Biochemist: A phenylalanine on one of the target's helices stands out at this site, which also holds several lysines and arginines. The target is an Arm DNA-binding domain-containing protein from Flavobacteriales, and the design is an 85-residue, three-helix minibinder.

Target sequence: MLESSFGLTFFLKVPRKKSNLRYIYLRITVDGIPKETSTKRKWDITRWDQKAERAIGTKEDSKIINFFLTAIETKVNQYRNDLLYAEHSITSQKIIDFIMGRLVPKVKVLEEFLNHNNELRALVDVGEYAIGTHECKFR

Starting binder: MSRVEKFEEKLKIIERIAVAVVEKLQGNVNKEAKRKARKSVRKFLRDSARDFEEAVEEGDEEDADDIEDSIPDQALDIVLFYLSQ

Modelled complex:
Amino acid sequence: MLESSFGLTFFLKVPRKKSNLRYIYLRITVDGIPKETSTKRKWDITRWDQKAERAIGTKEDSKIINFFLTAIETKVNQYRNDLLYAEHSITSQKIIDFIMGRLVPKVKVLEEFLNHNNELRALVDVGEYAIGTHECKFR
Amino acid sequence: MSRVEKFEEKLKIIERIAVAVVEKLQGNVNKEAKRKARKSVRKFLRDSARDFEEAVEEGDEEDADDIEDSIPDQALDIVLFYLSQ
Repeated sequence: MLESSFGLTFFLKVPRKKSNLRYIYLRITVDGIPKETSTKRKWDITRWDQKAERAIGTKEDSKIINFFLTAIETKVNQYRNDLLYAEHSITSQKIIDFIMGRLVPKVKVLEEFLNHNNELRALVDVGEYAIGTHECKFR
Repeated sequence: MSRVEKFEEKLKIIERIAVAVVEKLQGNVNKEAKRKARKSVRKFLRDSARDFEEAVEEGDEEDADDIEDSIPDQALDIVLFYLSQ
């Protein structure tokens, strides 16, 4: 390997139909090999700064999305450091797989809450709704 | 019941859960943060209902699916943001 390189980029993907609302994508590039995944978050292109790779402004929706994007970036960098420390190979696919798994773990917080609130659990069960849990079937 | 109507019923359940989580966060979370969290969740869910209905009316099933799949995580992100203040 001539060099070990790493890139992380958030960007708004051009939608199939014309719209100012675009999905935010994450691109991880390791040694020139890019892999992309959707964050499944939409954002207004007129309120996006691609140089900063962040939402523009100080409104609360901008702060909330930037908080989320920063959390992803932090998790990626931490995982990359863990791989370096363990002397494991680092690939864009490993990092994407890691992030894809992390977009699911929030369901455990909600599941623990529901387990301690039987009234709300019963309402969810009657409605046949799975509130972002990993117990939702992989279908 | 229509797909939009089913989605809107799911939003009501998500709202009740998110609001309940905010209300159970006593102690270190101030009342202003809790109020903002509830308001932000409700606005997000209203906007999502509009966006979902539009996607369904336009026949954009991929967009509708992506909206529906991400709602619980986005509602939780709002709550977590105000917890971090």

Structural biologist: All structures and binding effects here are computed from modelled interfaces, not measured. Each round mutates the best binder so far, the parent, and is compared with it.

Biochemist: Does V21I tend to improve or spoil binding?

Structural biologist: Neither, in the prediction. Valine and the larger isoleucine both rest against target Phe113 from helix 1, so the parent stays.

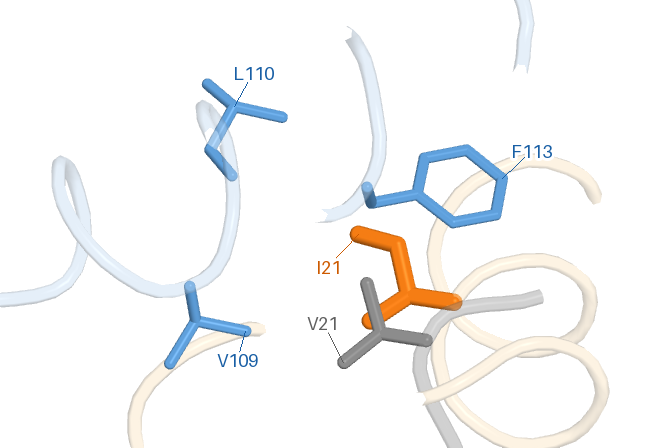
V21I near target Leu110 and Phe113, with the old side chain gray, the new one orange and target residues blue. In every panel, a dashed line is a polar contact in that particular model; the description keeps to bonds found in a majority of the models.

Biochemist: Is E58D good or bad for binding?

Structural biologist: Neither, as modelled. Glu58 in helix 2 forms a salt bridge with target Lys17, which the shorter aspartate hardly reaches. That bridge seems dispensable.

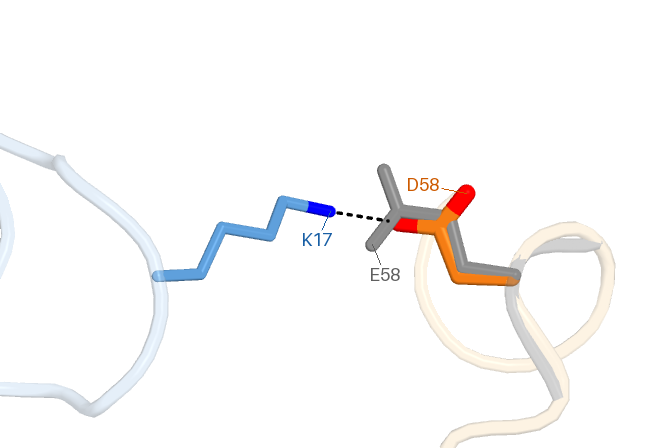
E58D beside target Lys17, with the old binder laid onto the new pose.

Biochemist: Is binding enhanced by F81H?

Structural biologist: No, predicted binding is greatly diminished. Phe81 in helix 3 lies against target Lys63, Ile64 and Phe67, whereas the histidine variant cannot be placed reliably. A smaller, more polar ring probably suits this greasy patch poorly.

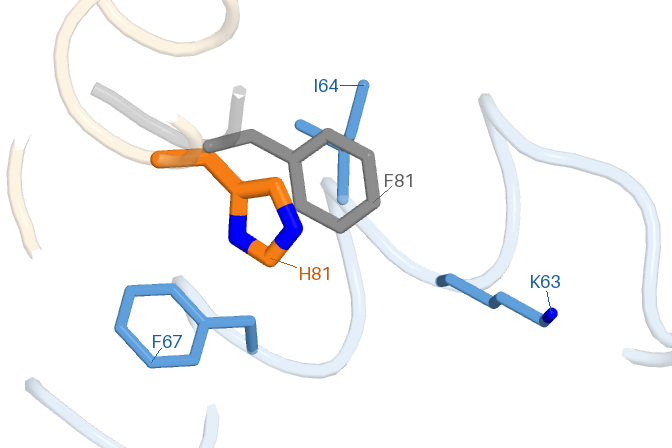
F81H with target Lys63, Ile64 and Phe67.

Biochemist: How does F81T change affinity?

Structural biologist: It is predicted to lower it sharply, again with no dependable binding mode. Threonine is presumably too short and polar to cover those three target residues.

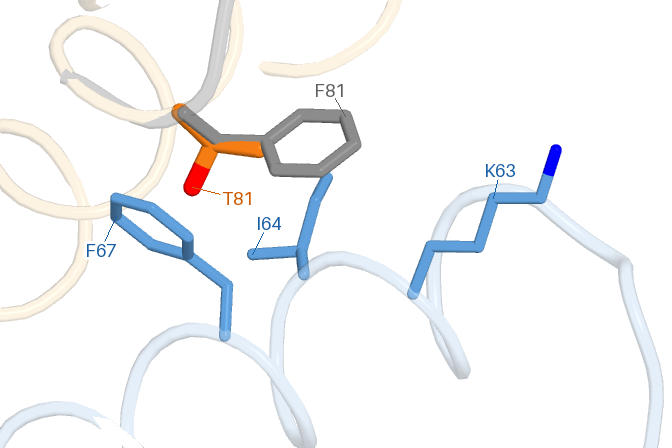
F81T laid onto the parent's pose, by target Lys63, Ile64 and Phe67.

Biochemist: Does D73S improve recognition of the target?

Structural biologist: Yes, modelled recognition improves, and this becomes the parent. Asp73 in helix 3 only grazes the target, while serine hydrogen-bonds to target Arg41 and sits against Pro105. The smaller side chain may fit more closely. The binder also shifts, trading some contacts, including two from helix 1, for new ones such as a salt bridge from its Asp69 to target Lys40.

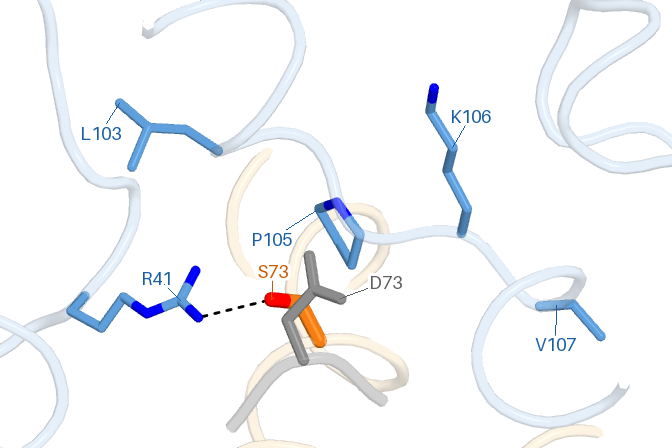
D73S among target Arg41, Leu103, Pro105, Lys106 and Val107.

Biochemist: Does S70L reduce the binder's hold?

Structural biologist: Yes, the predicted hold is much reduced. Ser70 in helix 3 hydrogen-bonds to the backbone of target Lys40. Leucine still touches that residue but has no hydroxyl, and polar links to target Lys17, Tyr23 and Lys40 vanish elsewhere. Its bulk may push the binder out of register.

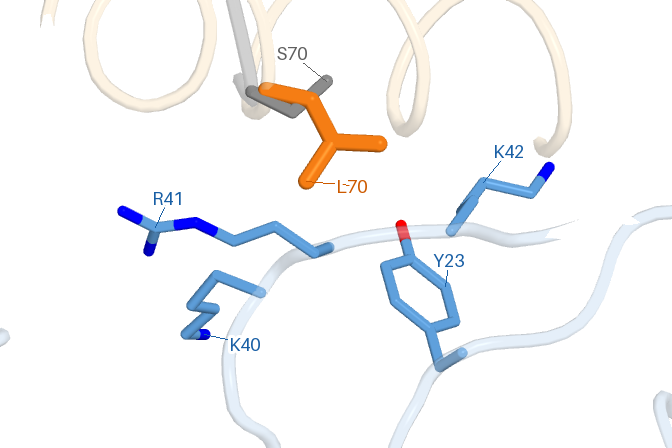
S70L near target Tyr23, Lys40 and Arg41, with the old binder laid onto the new pose.

Biochemist: Do D77Q and Y82F together improve or spoil binding?

Structural biologist: They are predicted to spoil it. In helix 3, Gln77 replaces a salt bridge to target Arg41 with hydrogen bonds to that arginine and the Ile64 backbone. Phe82 touches target Glu60 and Ile64 but loses tyrosine's hydrogen bond to Glu60. Either mutation could be responsible.

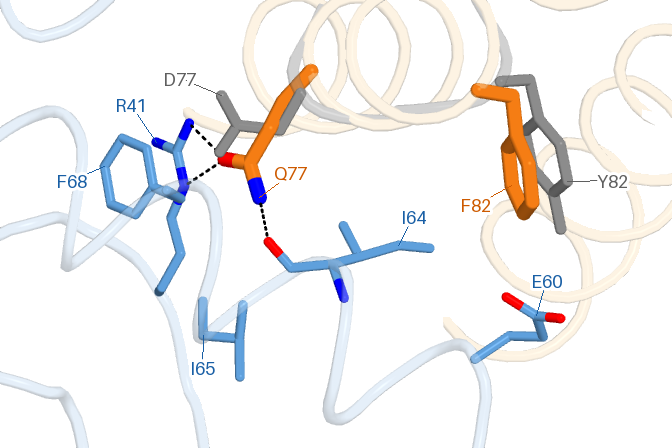
D77Q and Y82F with target Arg41, Glu60, Ile64 and Phe68.

Biochemist: Good or bad for binding: D77T with F81Y?

Structural biologist: Good, by prediction, and both join D73S in the parent. Thr77 exchanges the salt bridge to target Arg41 for a hydrogen bond and touches target Phe67 as well as Phe68. Its hydroxyl and methyl plausibly suit that mixed surface. Tyr81 keeps phenylalanine's three partners. Neither mutation can be credited alone.

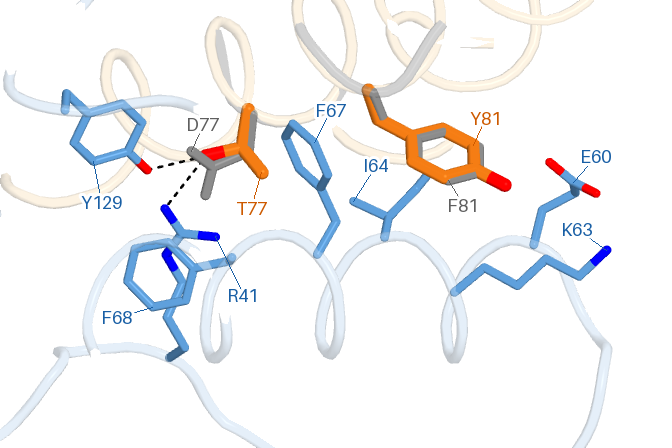
D77T and F81Y by target Arg41, Lys63, Ile64, Phe67 and Phe68, with the old binder laid onto the new pose.

Biochemist: Does Y82R enhance binding?

Structural biologist: No, computed binding is diminished. Tyrosine's hydrogen bond to target Glu60 becomes a salt bridge, but binder Ile17 leaves target Leu110 and Leu114 as the pose shifts. A flexible charged chain may be a poor substitute for the ring.

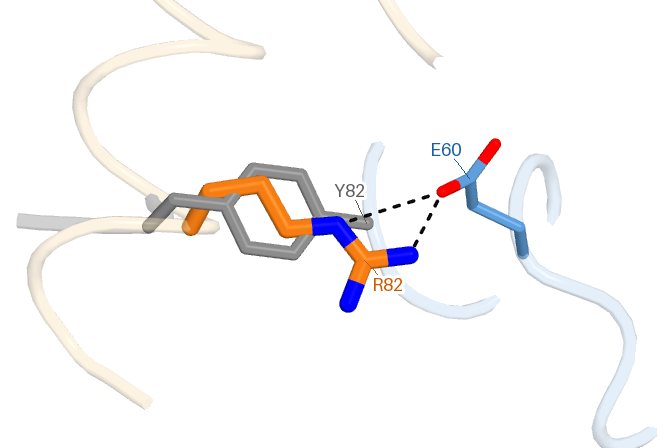
Y82R beside target Glu60, with the old binder laid onto the new pose.

Biochemist: How does pairing R3E with Y82R change affinity?

Structural biologist: Expected affinity falls steeply. Arg82 again pairs with target Glu60. Position 3 in helix 1 has no lasting target contact with either side chain, so the contacts don't explain the larger drop.

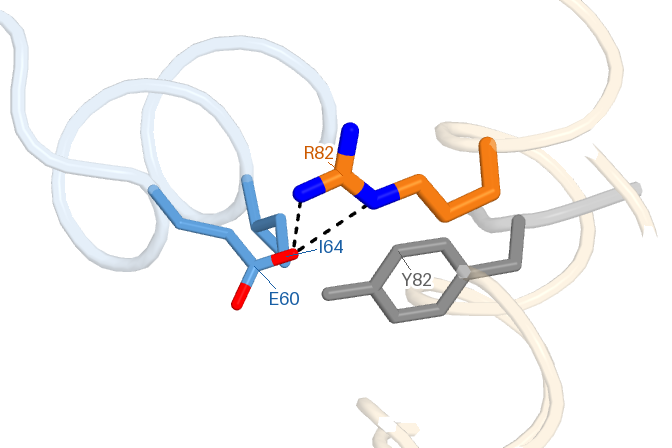
Y82R with target Glu60 and Ile64.

Biochemist: Do V21I and D66M confer better recognition?

Structural biologist: No, predicted recognition is about the same. Ile21 stays on target Phe113. In helix 3, Met66 gives up aspartate's salt bridge to target Lys40, but still lies against Lys40 and Tyr23 and reaches target Ser38.

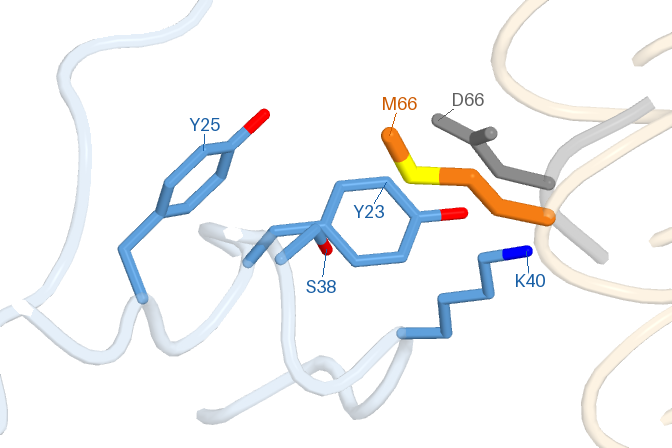
D66M among target Tyr23, Tyr25, Ser38 and Lys40.

Biochemist: Do D66S and Y81M loosen the hold?

Structural biologist: Yes, the modelled hold is reduced. Ser66 keeps target Tyr23 but loses Lys40, while Met81 meets the same residues as tyrosine did. The cost could come from the shorter side chain at 66, the missing ring at 81, or both.

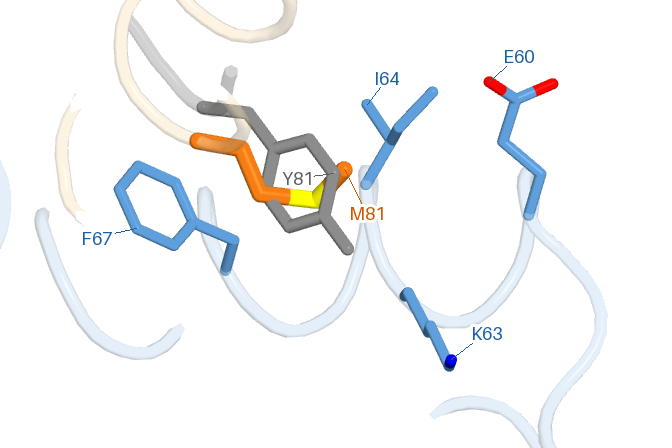
Y81M by target Lys63, Ile64 and Phe67.

Biochemist: Does I13A with Y82R tend to help or spoil binding?

Structural biologist: It tends to spoil predicted binding. Position 13 in helix 1 has no stable target contact before or after, and Arg82 again bridges to target Glu60. The result resembles Y82R alone, which points to the arginine.

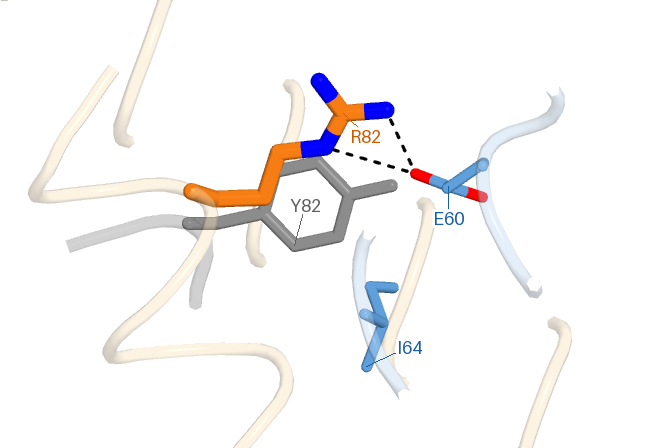
Y82R near target Glu60 and Ile64.

Biochemist: Is D66M alone good or bad?

Structural biologist: Neither, as computed. Methionine's packing along target Tyr23, Ser38 and Lys40 may make up for the lost salt bridge. The parent keeps Asp66.

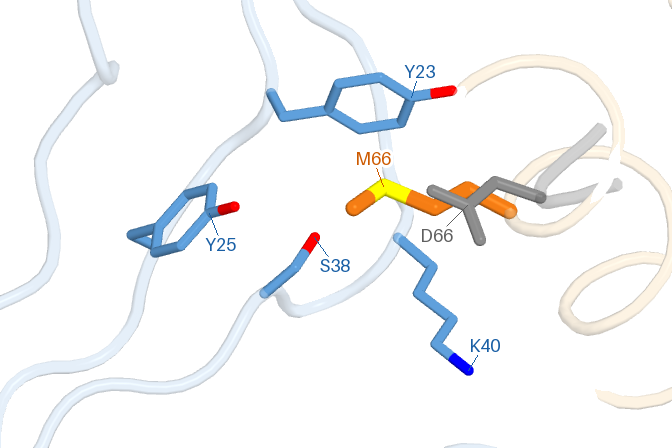
D66M beside target Tyr23, Ser38 and Lys40.

Biochemist: Is binding enhanced by I13A with I17L?

Structural biologist: No, it is essentially unaltered in the prediction. Ala13 makes no regular contact, and Leu17 in helix 1 covers target Leu110 and Leu114 just as isoleucine does.

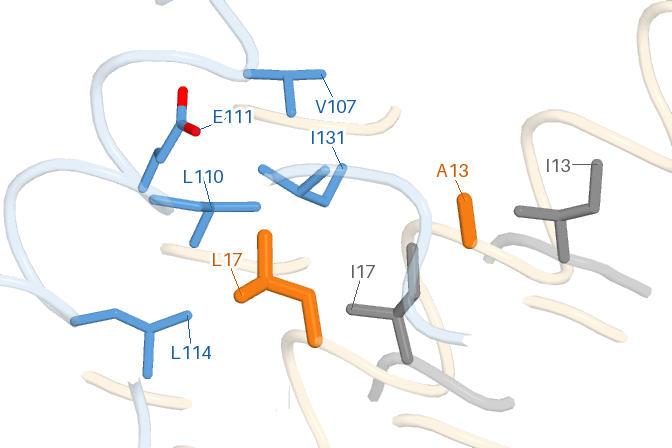
I13A and I17L near target Val107, Leu110 and Leu114.

Biochemist: What does K10L do to affinity?

Structural biologist: Modelled affinity stays about level. Lys10 in helix 1 has no settled partner in this parent. Leucine reaches target Phe138, but the added hydrophobic contact brings no evident benefit.

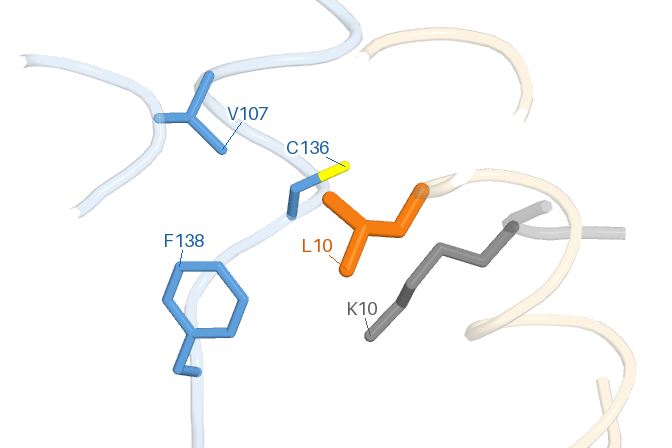
K10L with target Val107, Cys136 and Phe138.

Biochemist: Do I17L and D66M improve recognition?

Structural biologist: No, computed recognition is essentially unaffected. Leu17 keeps target Leu110 but loses Leu114, and Met66 again swaps the salt bridge to target Lys40 for wider packing.

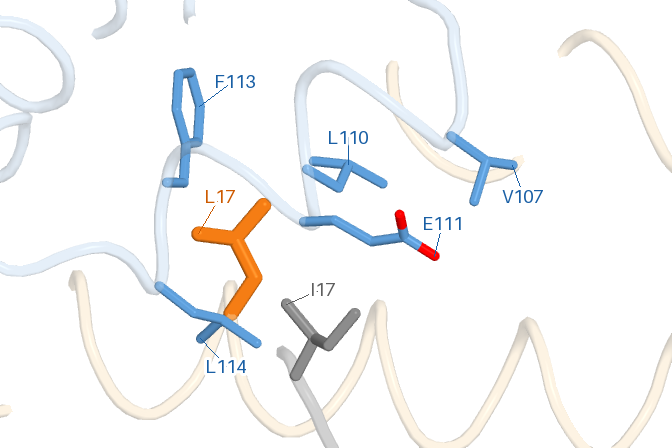
I17L near target Leu110, Phe113 and Leu114.

Biochemist: Does V21I weaken the current parent's hold?

Structural biologist: No, the predicted hold is much the same. Isoleucine adds target Leu114 to valine's contact with Phe113, yet does not displace the parent.

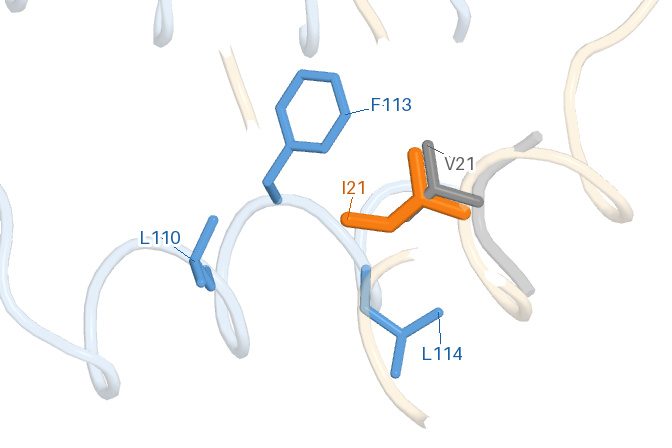
V21I beside target Leu110, Phe113 and Leu114.

Biochemist: Which design is best overall?

Structural biologist: The one carrying D73S, D77T and F81Y. Its interface is modelled with confidence, and its predicted binding is far better than the starting binder's.

Final binder: MSRVEKFEEKLKIIERIAVAVVEKLQGNVNKEAKRKARKSVRKFLRDSARDFEEAVEEGDEEDADDIEDSIPSQALTIVLYYLSQ

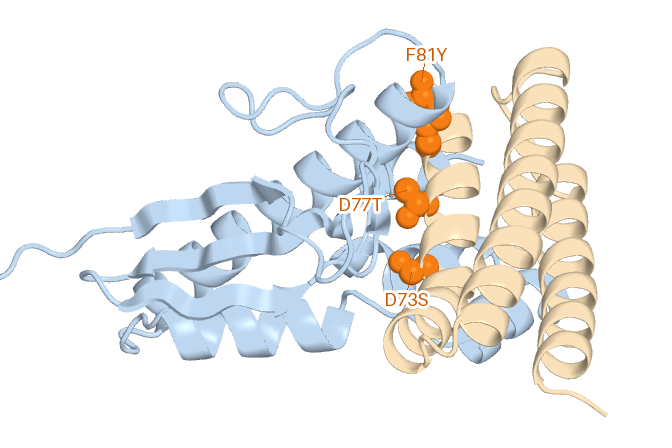
The final complex, target pale blue and binder pale orange, with the D73S, D77T and F81Y side chains as orange spheres.

Biochemist: What does this target want from a binder?

Structural biologist: The predictions favor an interface carried by helix 3. They prefer serines at binder positions 70 and 73, which hydrogen-bond to the target's Lys40 backbone and Arg41, and phenylalanine or tyrosine at 81, over target Lys63, Ile64 and Phe67. Binder Thr77, favored together with Tyr81, links target Arg41 to Phe67 and Phe68, and binder Tyr82 is best kept facing target Glu60.

Acidic binder residues meet the target's basic ones, although the salt bridges from 58 and 66 each appear expendable. Helix 1 supplies aliphatic side chains at 17 and 21, where similar replacements change little. The predictions argue against leucine at 70, histidine or threonine at 81, and arginine at 82, even though it offers a salt bridge.